# Variants of a minibinder against a Thermoanaerobacterales nucleotidyltransferase

The starting design is a 92-residue minibinder that rests its second and third helices, and the loop between them, against a nucleotidyltransferase from Thermoanaerobacterales. Every structure and effect described here is predicted by computation, with no binding measured.

Target sequence: MSKKLAENLDIYEKEIEKLKNEIIKRFSPEKIILFGSCAEGEENLESDIDLCIIITTENKREMKMKIYEIEHDIPIDVVVYTPEEWEEHVQHKQSFAYLINTKGVVLYDRGEVLSRMV

Starting binder sequence: MTKEEKLKKLKEVKRDEFKSIAIYNLFKVLIRMFKYMETVDAYDLIEYAKSNLSDDDYDLLSKALREIIEKSGSQILTFDQFIEFFLKIKNA

Here is the predicted structure of the unmutated complex.
Amino acid sequence: MSKKLAENLDIYEKEIEKLKNEIIKRFSPEKIILFGSCAEGEENLESDIDLCIIITTENKREMKMKIYEIEHDIPIDVVVYTPEEWEEHVQHKQSFAYLINTKGVVLYDRGEVLSRMV
Amino acid sequence: MTKEEKLKKLKEVKRDEFKSIAIYNLFKVLIRMFKYMETVDAYDLIEYAKSNLSDDDYDLLSKALREIIEKSGSQILTFDQFIEFFLKIKNA
Repeated sequence: MSKKLAENLDIYEKEIEKLKNEIIKRFSPEKIILFGSCAEGEENLESDIDLCIIITTENKREMKMKIYEIEHDIPIDVVVYTPEEWEEHVQHKQSFAYLINTKGVVLYDRGEVLSRMV
Repeated sequence: MTKEEKLKKLKEVKRDEFKSIAIYNLFKVLIRMFKYMETVDAYDLIEYAKSNLSDDDYDLLSKALREIIEKSGSQILTFDQFIEFFLKIKNA
């Protein structure tokens, strides 16, 4: 891997960490999952950062737009599920949620954080 | 042509060949789903579109998917039906 390519992949990792922390701080989600090429180790210099946000909201489109307002230098693609939707869809093997759950990387899980505190 | 060869060709389609970024992003999702899955639930896609696309993009996508479902009699999309769906949207 060239030195320049390795530096760009480090930029991806830093951007993902920044986005994760800002989403937690601003919106208090239940879970954040990285999916797509970045999660599968197939990213290149033109890849988007694909994030799945599991969060209680009465307006998923509005929540998605608020997340897009977070400063980012790498293009992002955001998918939002409520916890109830996630629980229902994630069990269906032919759904998008199932793919995200099986091939994604969990960046944050509120339930797991609370469990460690006990 | 094999499924894997078709998937590689689909990945080469560029953003500017689509009406909107939202539809383009949906097709990237579907290409990734079919990388790991033999079939995909069309109603899952319609529900996703309702929540994530503009009303105009949703109307376009849902019309195309429902036509395919009606023709096949099944809500379950095969890869060949995904190709049919892709062409309907791209040519619309």

Binder Val29, Met33, Met37 and Tyr48 cover a hydrophobic patch around target Phe96 and Leu99. Beside it, binder Arg32 and Lys35 form salt bridges with target Glu40 and Glu42, while binder Asp41 and Asp44 hold the target stretch from His92 to Phe96. Each variant is compared with the parent, the best design up to that point.

## 1. p.Asn25Arg + p.Ser51Asp

If p.Asn25Arg + p.Ser51Asp is applied to the binder, predicted binding goes up. On helix 2, Asn25 only lies against target Asp77; arginine keeps that contact and adds hydrogen bonds to target Tyr68 and the Ile76 backbone. On helix 3, Asp51 turns serine's hydrogen bond with target Lys60 into a salt bridge and gains a backbone hydrogen bond to target Arg61, despite the like charge of target Glu85 nearby.

Binder Asn52 also gains a hydrogen bond to target Lys64, while binder Arg32 loses its packing against target Glu40. Longer reach and charge pairing may both help, and both edits carry forward.

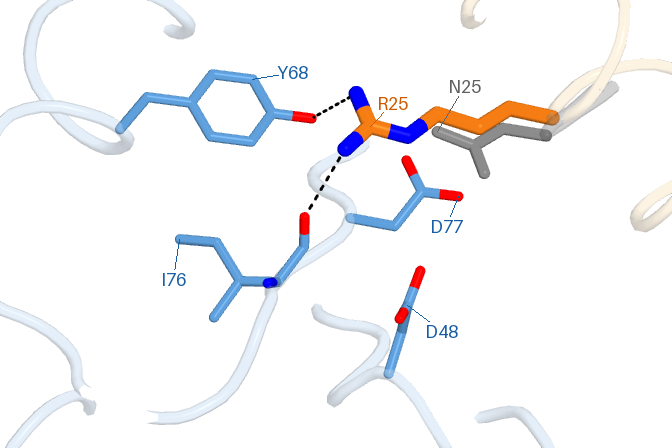
Binder p.Asn25Arg, with the old side chain in gray, the new one in orange, and target Asp48, Tyr68, Ile76 and Asp77 in blue. Only one of the repeated predictions is pictured each time, with dashes for its possible hydrogen bonds; the text counts only contacts that most of the models share.

## 2. p.Met37Leu

The edit p.Met37Leu greatly weakens predicted binding. The parent's loop methionine leans on target Leu99, whereas the variant cannot be placed reliably on the target. Leucine is also hydrophobic, so methionine's length and flexibility may be what matters. Met37 stays.

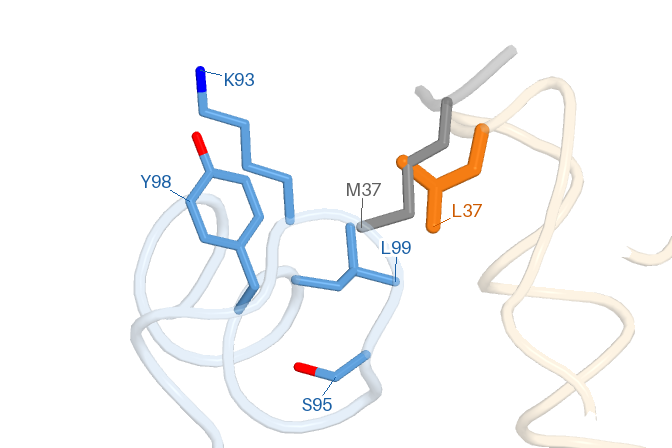
Binder p.Met37Leu beside target Lys93, Ser95, Tyr98 and Leu99.

## 3. p.Met33His

If p.Met33His is tested, it should come out far behind the parent. Met33, on helix 2, nestles against target Ser95, Phe96 and Leu99, and histidine leaves the complex without a dependable arrangement. A rigid, polar ring probably suits this largely greasy surface poorly, and the edit is dropped.

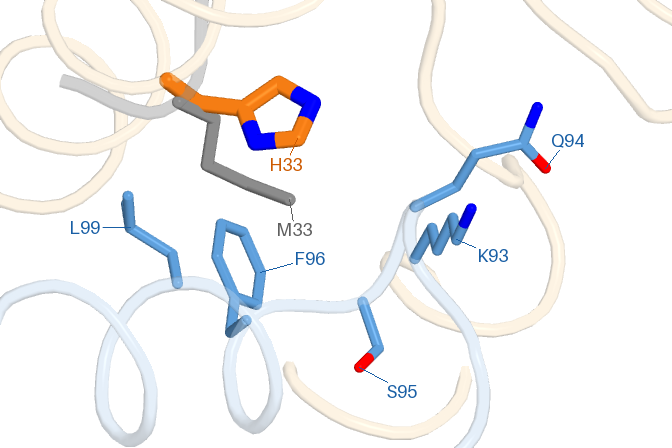
Binder p.Met33His with target Ser95, Phe96 and Leu99.

## 4. p.Val40Ile + p.Asp44Leu

For p.Val40Ile + p.Asp44Leu, the predicted outcome is a large loss of affinity. In the parent, loop residue Val40 grazes target Gln94, while Asp44 on helix 3 touches target Ser95 and hydrogen-bonds to the Phe96 backbone. The variant's placement is uncertain. A leucine side chain cannot form that bond, a plausible cause, although the bulkier isoleucine may contribute. Neither edit is kept.

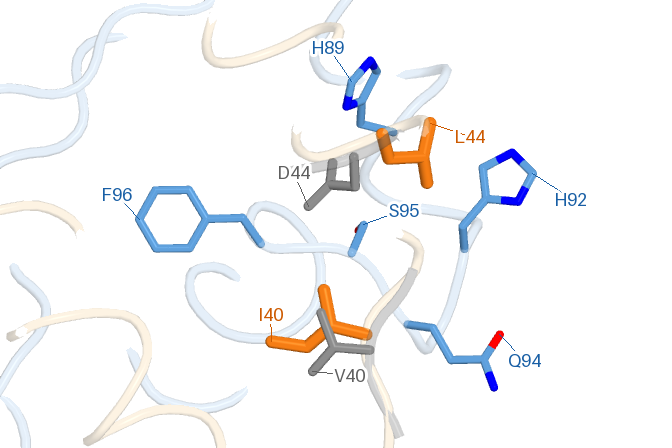
Binder p.Val40Ile + p.Asp44Leu near target His89, His92, Gln94, Ser95 and Phe96.

## 5. p.Met37Val + p.Asn52Tyr

With p.Met37Val + p.Asn52Tyr applied, binding is expected to fall sharply. Valine shortens the loop side chain that meets target Leu99, and tyrosine replaces the small helix 3 amide bonded to target Lys64. No trustworthy complex emerges to show which change does the harm, and the parent stands.

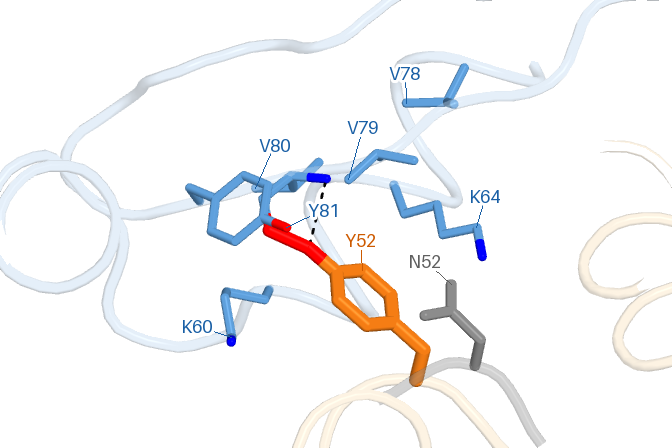
Binder p.Asn52Tyr with target Lys60, Lys64 and Val78 through Tyr81.

## 6. p.Arg25Tyr

The edit p.Arg25Tyr severely weakens modelled binding. Binder Arg25 bonds to target Tyr68 and the Ile76 backbone, but with tyrosine the binding mode is unresolved. A stiff, neutral ring probably cannot follow arginine's path alongside the target's acidic Asp77. Arginine remains.

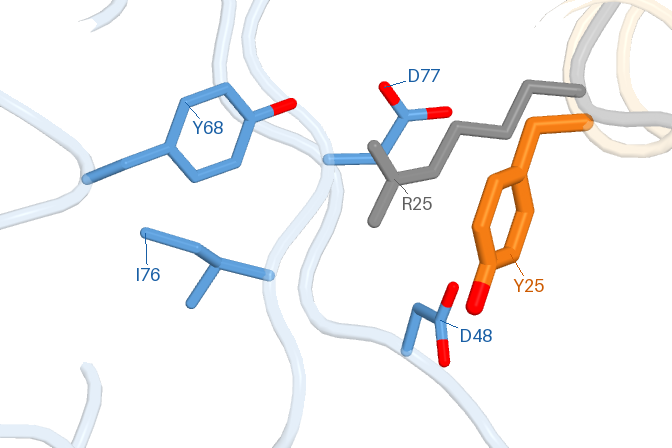
Binder p.Arg25Tyr, laid onto the parent's pose, with target Asp48, Tyr68, Ile76 and Asp77.

## 7. p.Tyr36Leu

A variant carrying p.Tyr36Leu should trail the parent by a wide margin. Tyr36 on helix 2 hydrogen-bonds to target Glu40 and lies against target Leu99 and Lys103. Leucine has neither the hydroxyl nor the broad ring, which may explain why the variant finds no convincing fit. Tyr36 is retained.

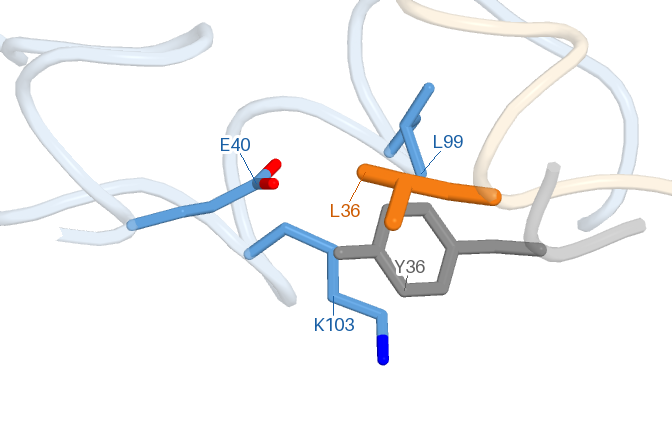
Binder p.Tyr36Leu beside target Glu40, Leu99 and Lys103.

## 8. p.Arg32Gln + p.Met37Val

The prediction for p.Arg32Gln + p.Met37Val is a steep loss of affinity. Arg32 on helix 2 touches target Gly36 and Leu99 and forms a salt bridge with target Glu40, which neutral glutamine cannot do. The variant's own contacts are unreliable. Every variant that replaces binder Met37 fares badly, so valine alone could account for the loss. Both edits are discarded.

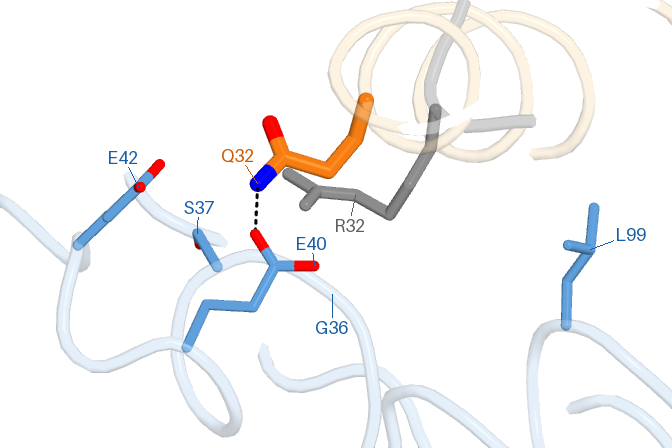
Binder p.Arg32Gln among target Gly36, Ser37, Glu40, Glu42 and Leu99.

## 9. p.Met33Tyr

If the binder takes p.Met33Tyr, predicted binding drops steeply. As with histidine, no clear docking survives the replacement. The space against target Phe96 and Leu99 seems to suit a flexible, nonpolar chain better than a ring, and Met33 stays.

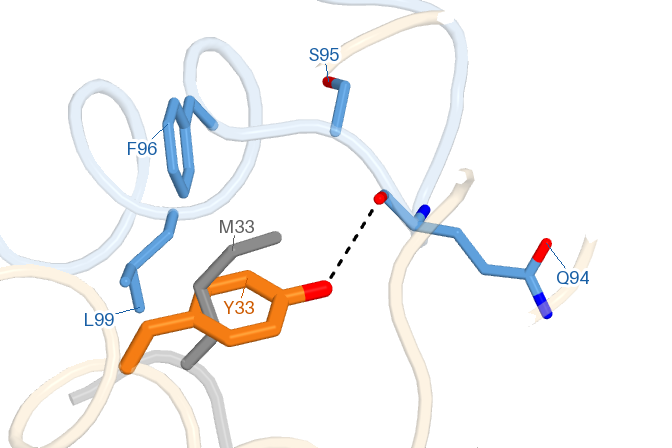
Binder p.Met33Tyr with target Gln94, Ser95, Phe96 and Leu99.

## 10. p.Arg25Ala + p.Val40Leu

Together, p.Arg25Ala + p.Val40Leu greatly weaken computed binding. Alanine cannot supply arginine's hydrogen bonds to target Tyr68 and Ile76, and leucine enlarges the loop residue beside target Gln94. The complex is too uncertain to separate these effects, and neither edit carries forward.

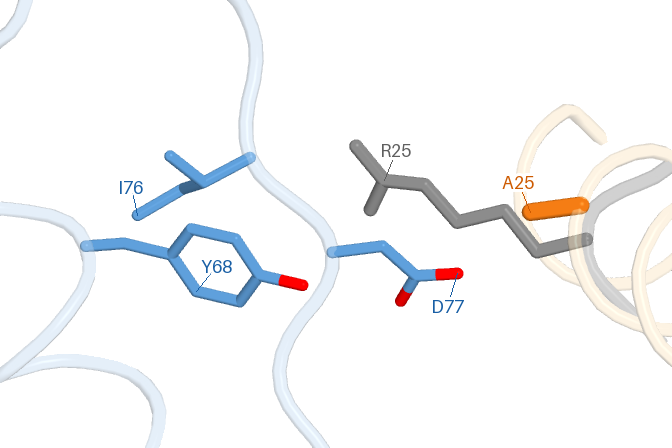
Binder p.Arg25Ala, superimposed on the parent's pose, with target Tyr68, Ile76 and Asp77.

## 11. p.Arg32Trp + p.Ile76Tyr

If p.Arg32Trp + p.Ile76Tyr is tested, it should come out ahead of the parent. Tryptophan trades the salt bridge with target Glu40 for a hydrogen bond, still touches target Gly36 and Leu99, and extends to target Phe35, Phe96, Ile100 and Lys103. Binder loop residue 76 meets target Gln94 before and after, while binder Thr39 loses its hydrogen bond to that glutamine.

Filling a hydrophobic hollow with the indole ring is a likely explanation, though neither edit is tested alone. Both join the parent.

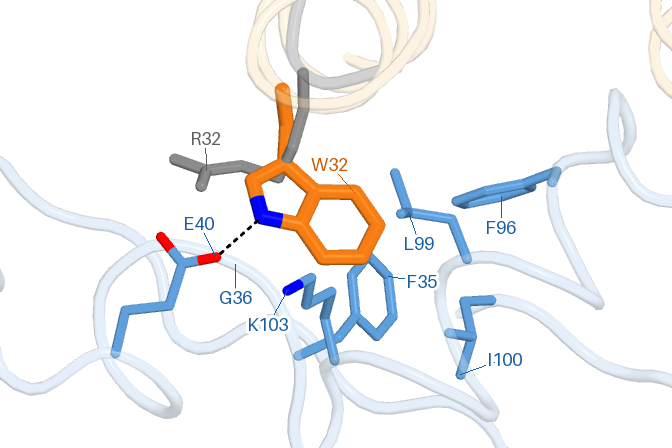
Binder p.Arg32Trp among target Phe35, Gly36, Glu40, Phe96, Leu99, Ile100 and Lys103.

## 12. p.Val29Asn

The edit p.Val29Asn improves predicted binding. Asparagine on helix 2 preserves valine's contact with target Phe96 and adds a hydrogen bond to target Asp77, although binder Asp51 packs less against target Lys60. A small amide appears to suit this border between aromatic and acidic surface, and it carries forward.

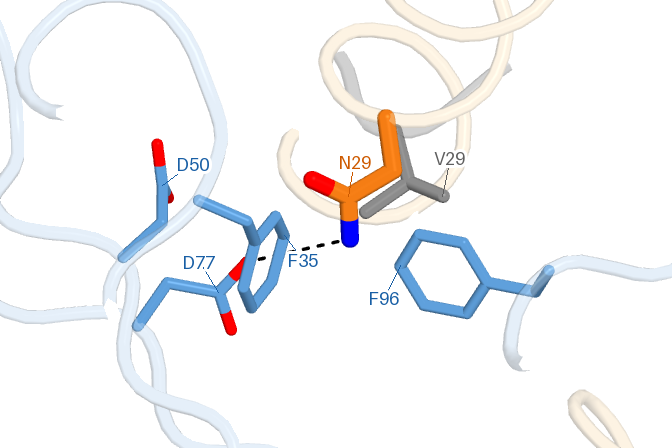
Binder p.Val29Asn near target Phe35, Asp50, Asp77 and Phe96.

## 13. p.Asp51Trp

With p.Asp51Trp applied, binding is expected to stay about flat. Tryptophan rests against target Lys60, giving up the salt bridge to it and the backbone bond to target Arg61. One acid near target Glu85 disappears, but binder Glu47 now lies close to that charge. Gains and losses may cancel, and the parent keeps Asp51.

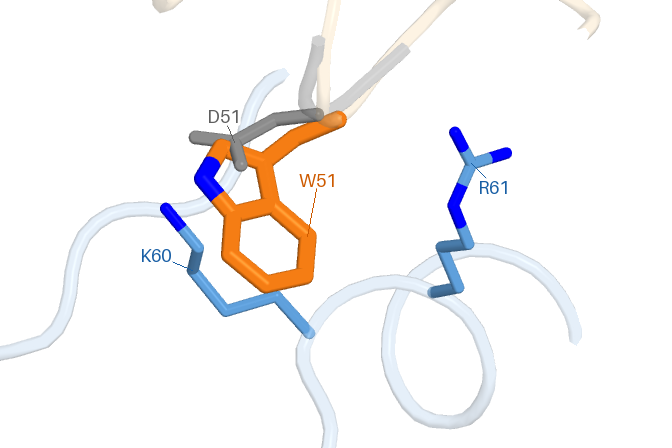
Binder p.Asp51Trp beside target Lys60 and Arg61.

## 14. p.Glu47Tyr

The edit p.Glu47Tyr has no clear effect on modelled binding. Glu47 on helix 3 hydrogen-bonds to target His89; tyrosine instead leans on that histidine and bonds to target Glu85. This looks like an even exchange, and it is not adopted.

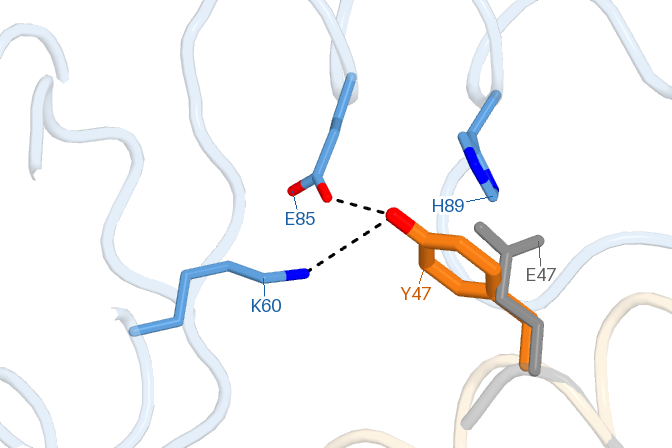
Binder p.Glu47Tyr with target Lys60, Glu85 and His89.

## 15. p.Val40Ser

If tested, p.Val40Ser should finish behind the parent. Both side chains only brush target Gln94, so direct contacts do not explain the result. Elsewhere, binder Lys14 loses its salt bridge with target Glu46 and binder Tyr48 leaves target Phe96, while binder Asp51 regains packing against target Lys60. Valine may help shape the loop between the helices, and it stays.

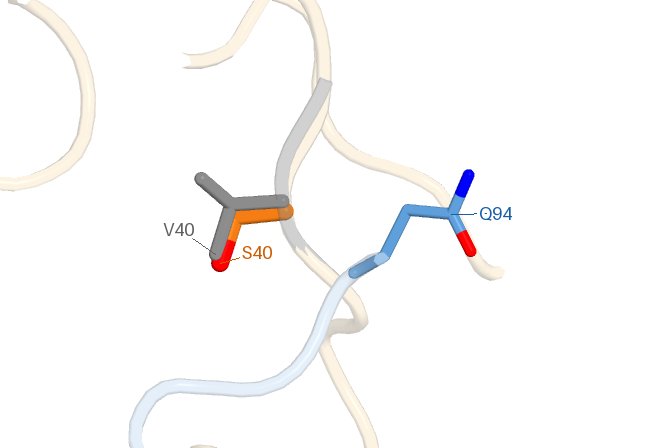
Binder p.Val40Ser beside target Gln94.

## 16. p.Lys50Gln

For p.Lys50Gln, the predicted outcome is essentially unchanged affinity. This helix 3 position bonds to target Arg61 through its backbone in both designs, which probably makes the side chain unimportant. The parent is unchanged.

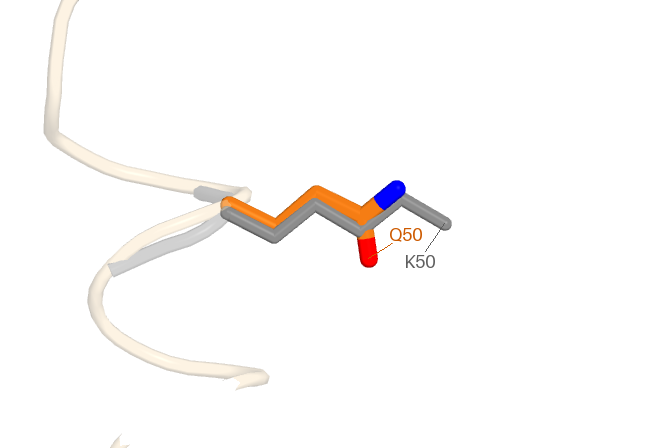
Binder p.Lys50Gln, with no target residue near enough to be drawn.

## 17. p.Lys28Asn + p.Thr39Asn

If p.Lys28Asn + p.Thr39Asn is applied, predicted binding holds roughly steady. Lys28 on helix 2, salt-bridged to target Asp48 at the start, only skims it in the parent, and asparagine makes no lasting contact. Loop residue 39 stays at the fringe of target Gln94. There seems little to lose at either position, and neither edit is kept.

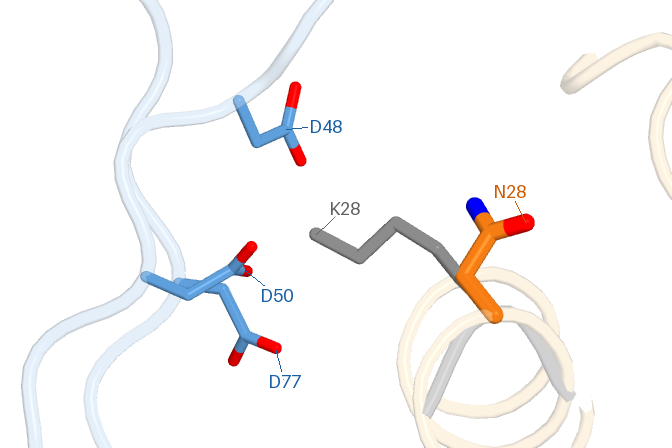
Binder p.Lys28Asn with target Asp48, Asp50 and Asp77.

## 18. p.Arg25Lys

The edit p.Arg25Lys leaves computed binding about the same. Lysine reproduces the hydrogen bonds to target Tyr68 and the Ile76 backbone and still lies along target Asp77. Either long, positive side chain appears to serve, and Arg25 remains.

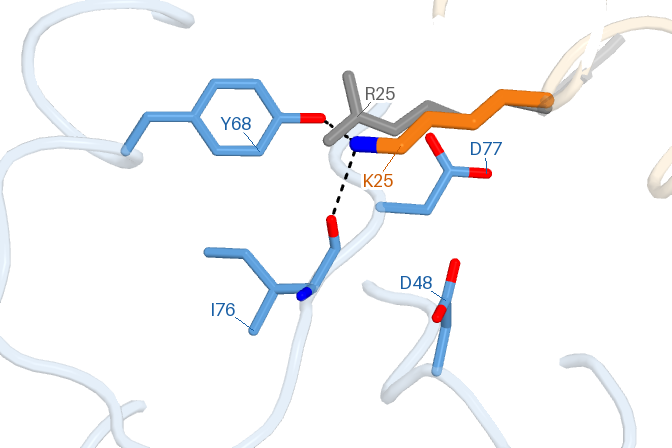
Binder p.Arg25Lys near target Asp48, Tyr68, Ile76 and Asp77.

## What the target wants from a binder

The best design is variant 12, carrying p.Asn25Arg + p.Val29Asn + p.Arg32Trp + p.Ser51Asp + p.Ile76Tyr. It ranks far above the start, with a confidently predicted interface.

Final binder sequence: MTKEEKLKKLKEVKRDEFKSIAIYRLFKNLIWMFKYMETVDAYDLIEYAKDNLSDDDYDLLSKALREIIEKSGSQYLTFDQFIEFFLKIKNA

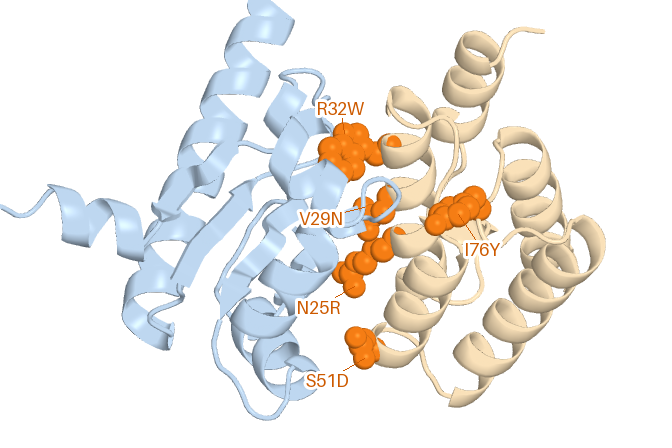
The final complex, with the target in pale blue, the binder in pale orange and side chains that differ from the start as orange spheres.

The predictions favor a hydrophobic center over target Phe96 and Leu99, built from tryptophan at binder position 32, flexible methionines at 33 and 37, and tyrosine at 36. Both aromatic residues also hydrogen-bond to target Glu40.

Around that center, they favor a long, positive side chain at binder position 25 and a small amide at 29, both facing target Asp77. The best design retains binder Lys35 against target Glu40 and Glu42, and binder Asp41 and Asp44 along the target's His92 to Phe96 stretch. Binder positions 28, 39, 47, 50 and 51 tolerate the alternatives tried.

In the binder, the predictions argue against polar rings at 25 or 33, branched replacements for Met37, leucine at 36, and serine in place of Val40, even though that valine hardly meets the target.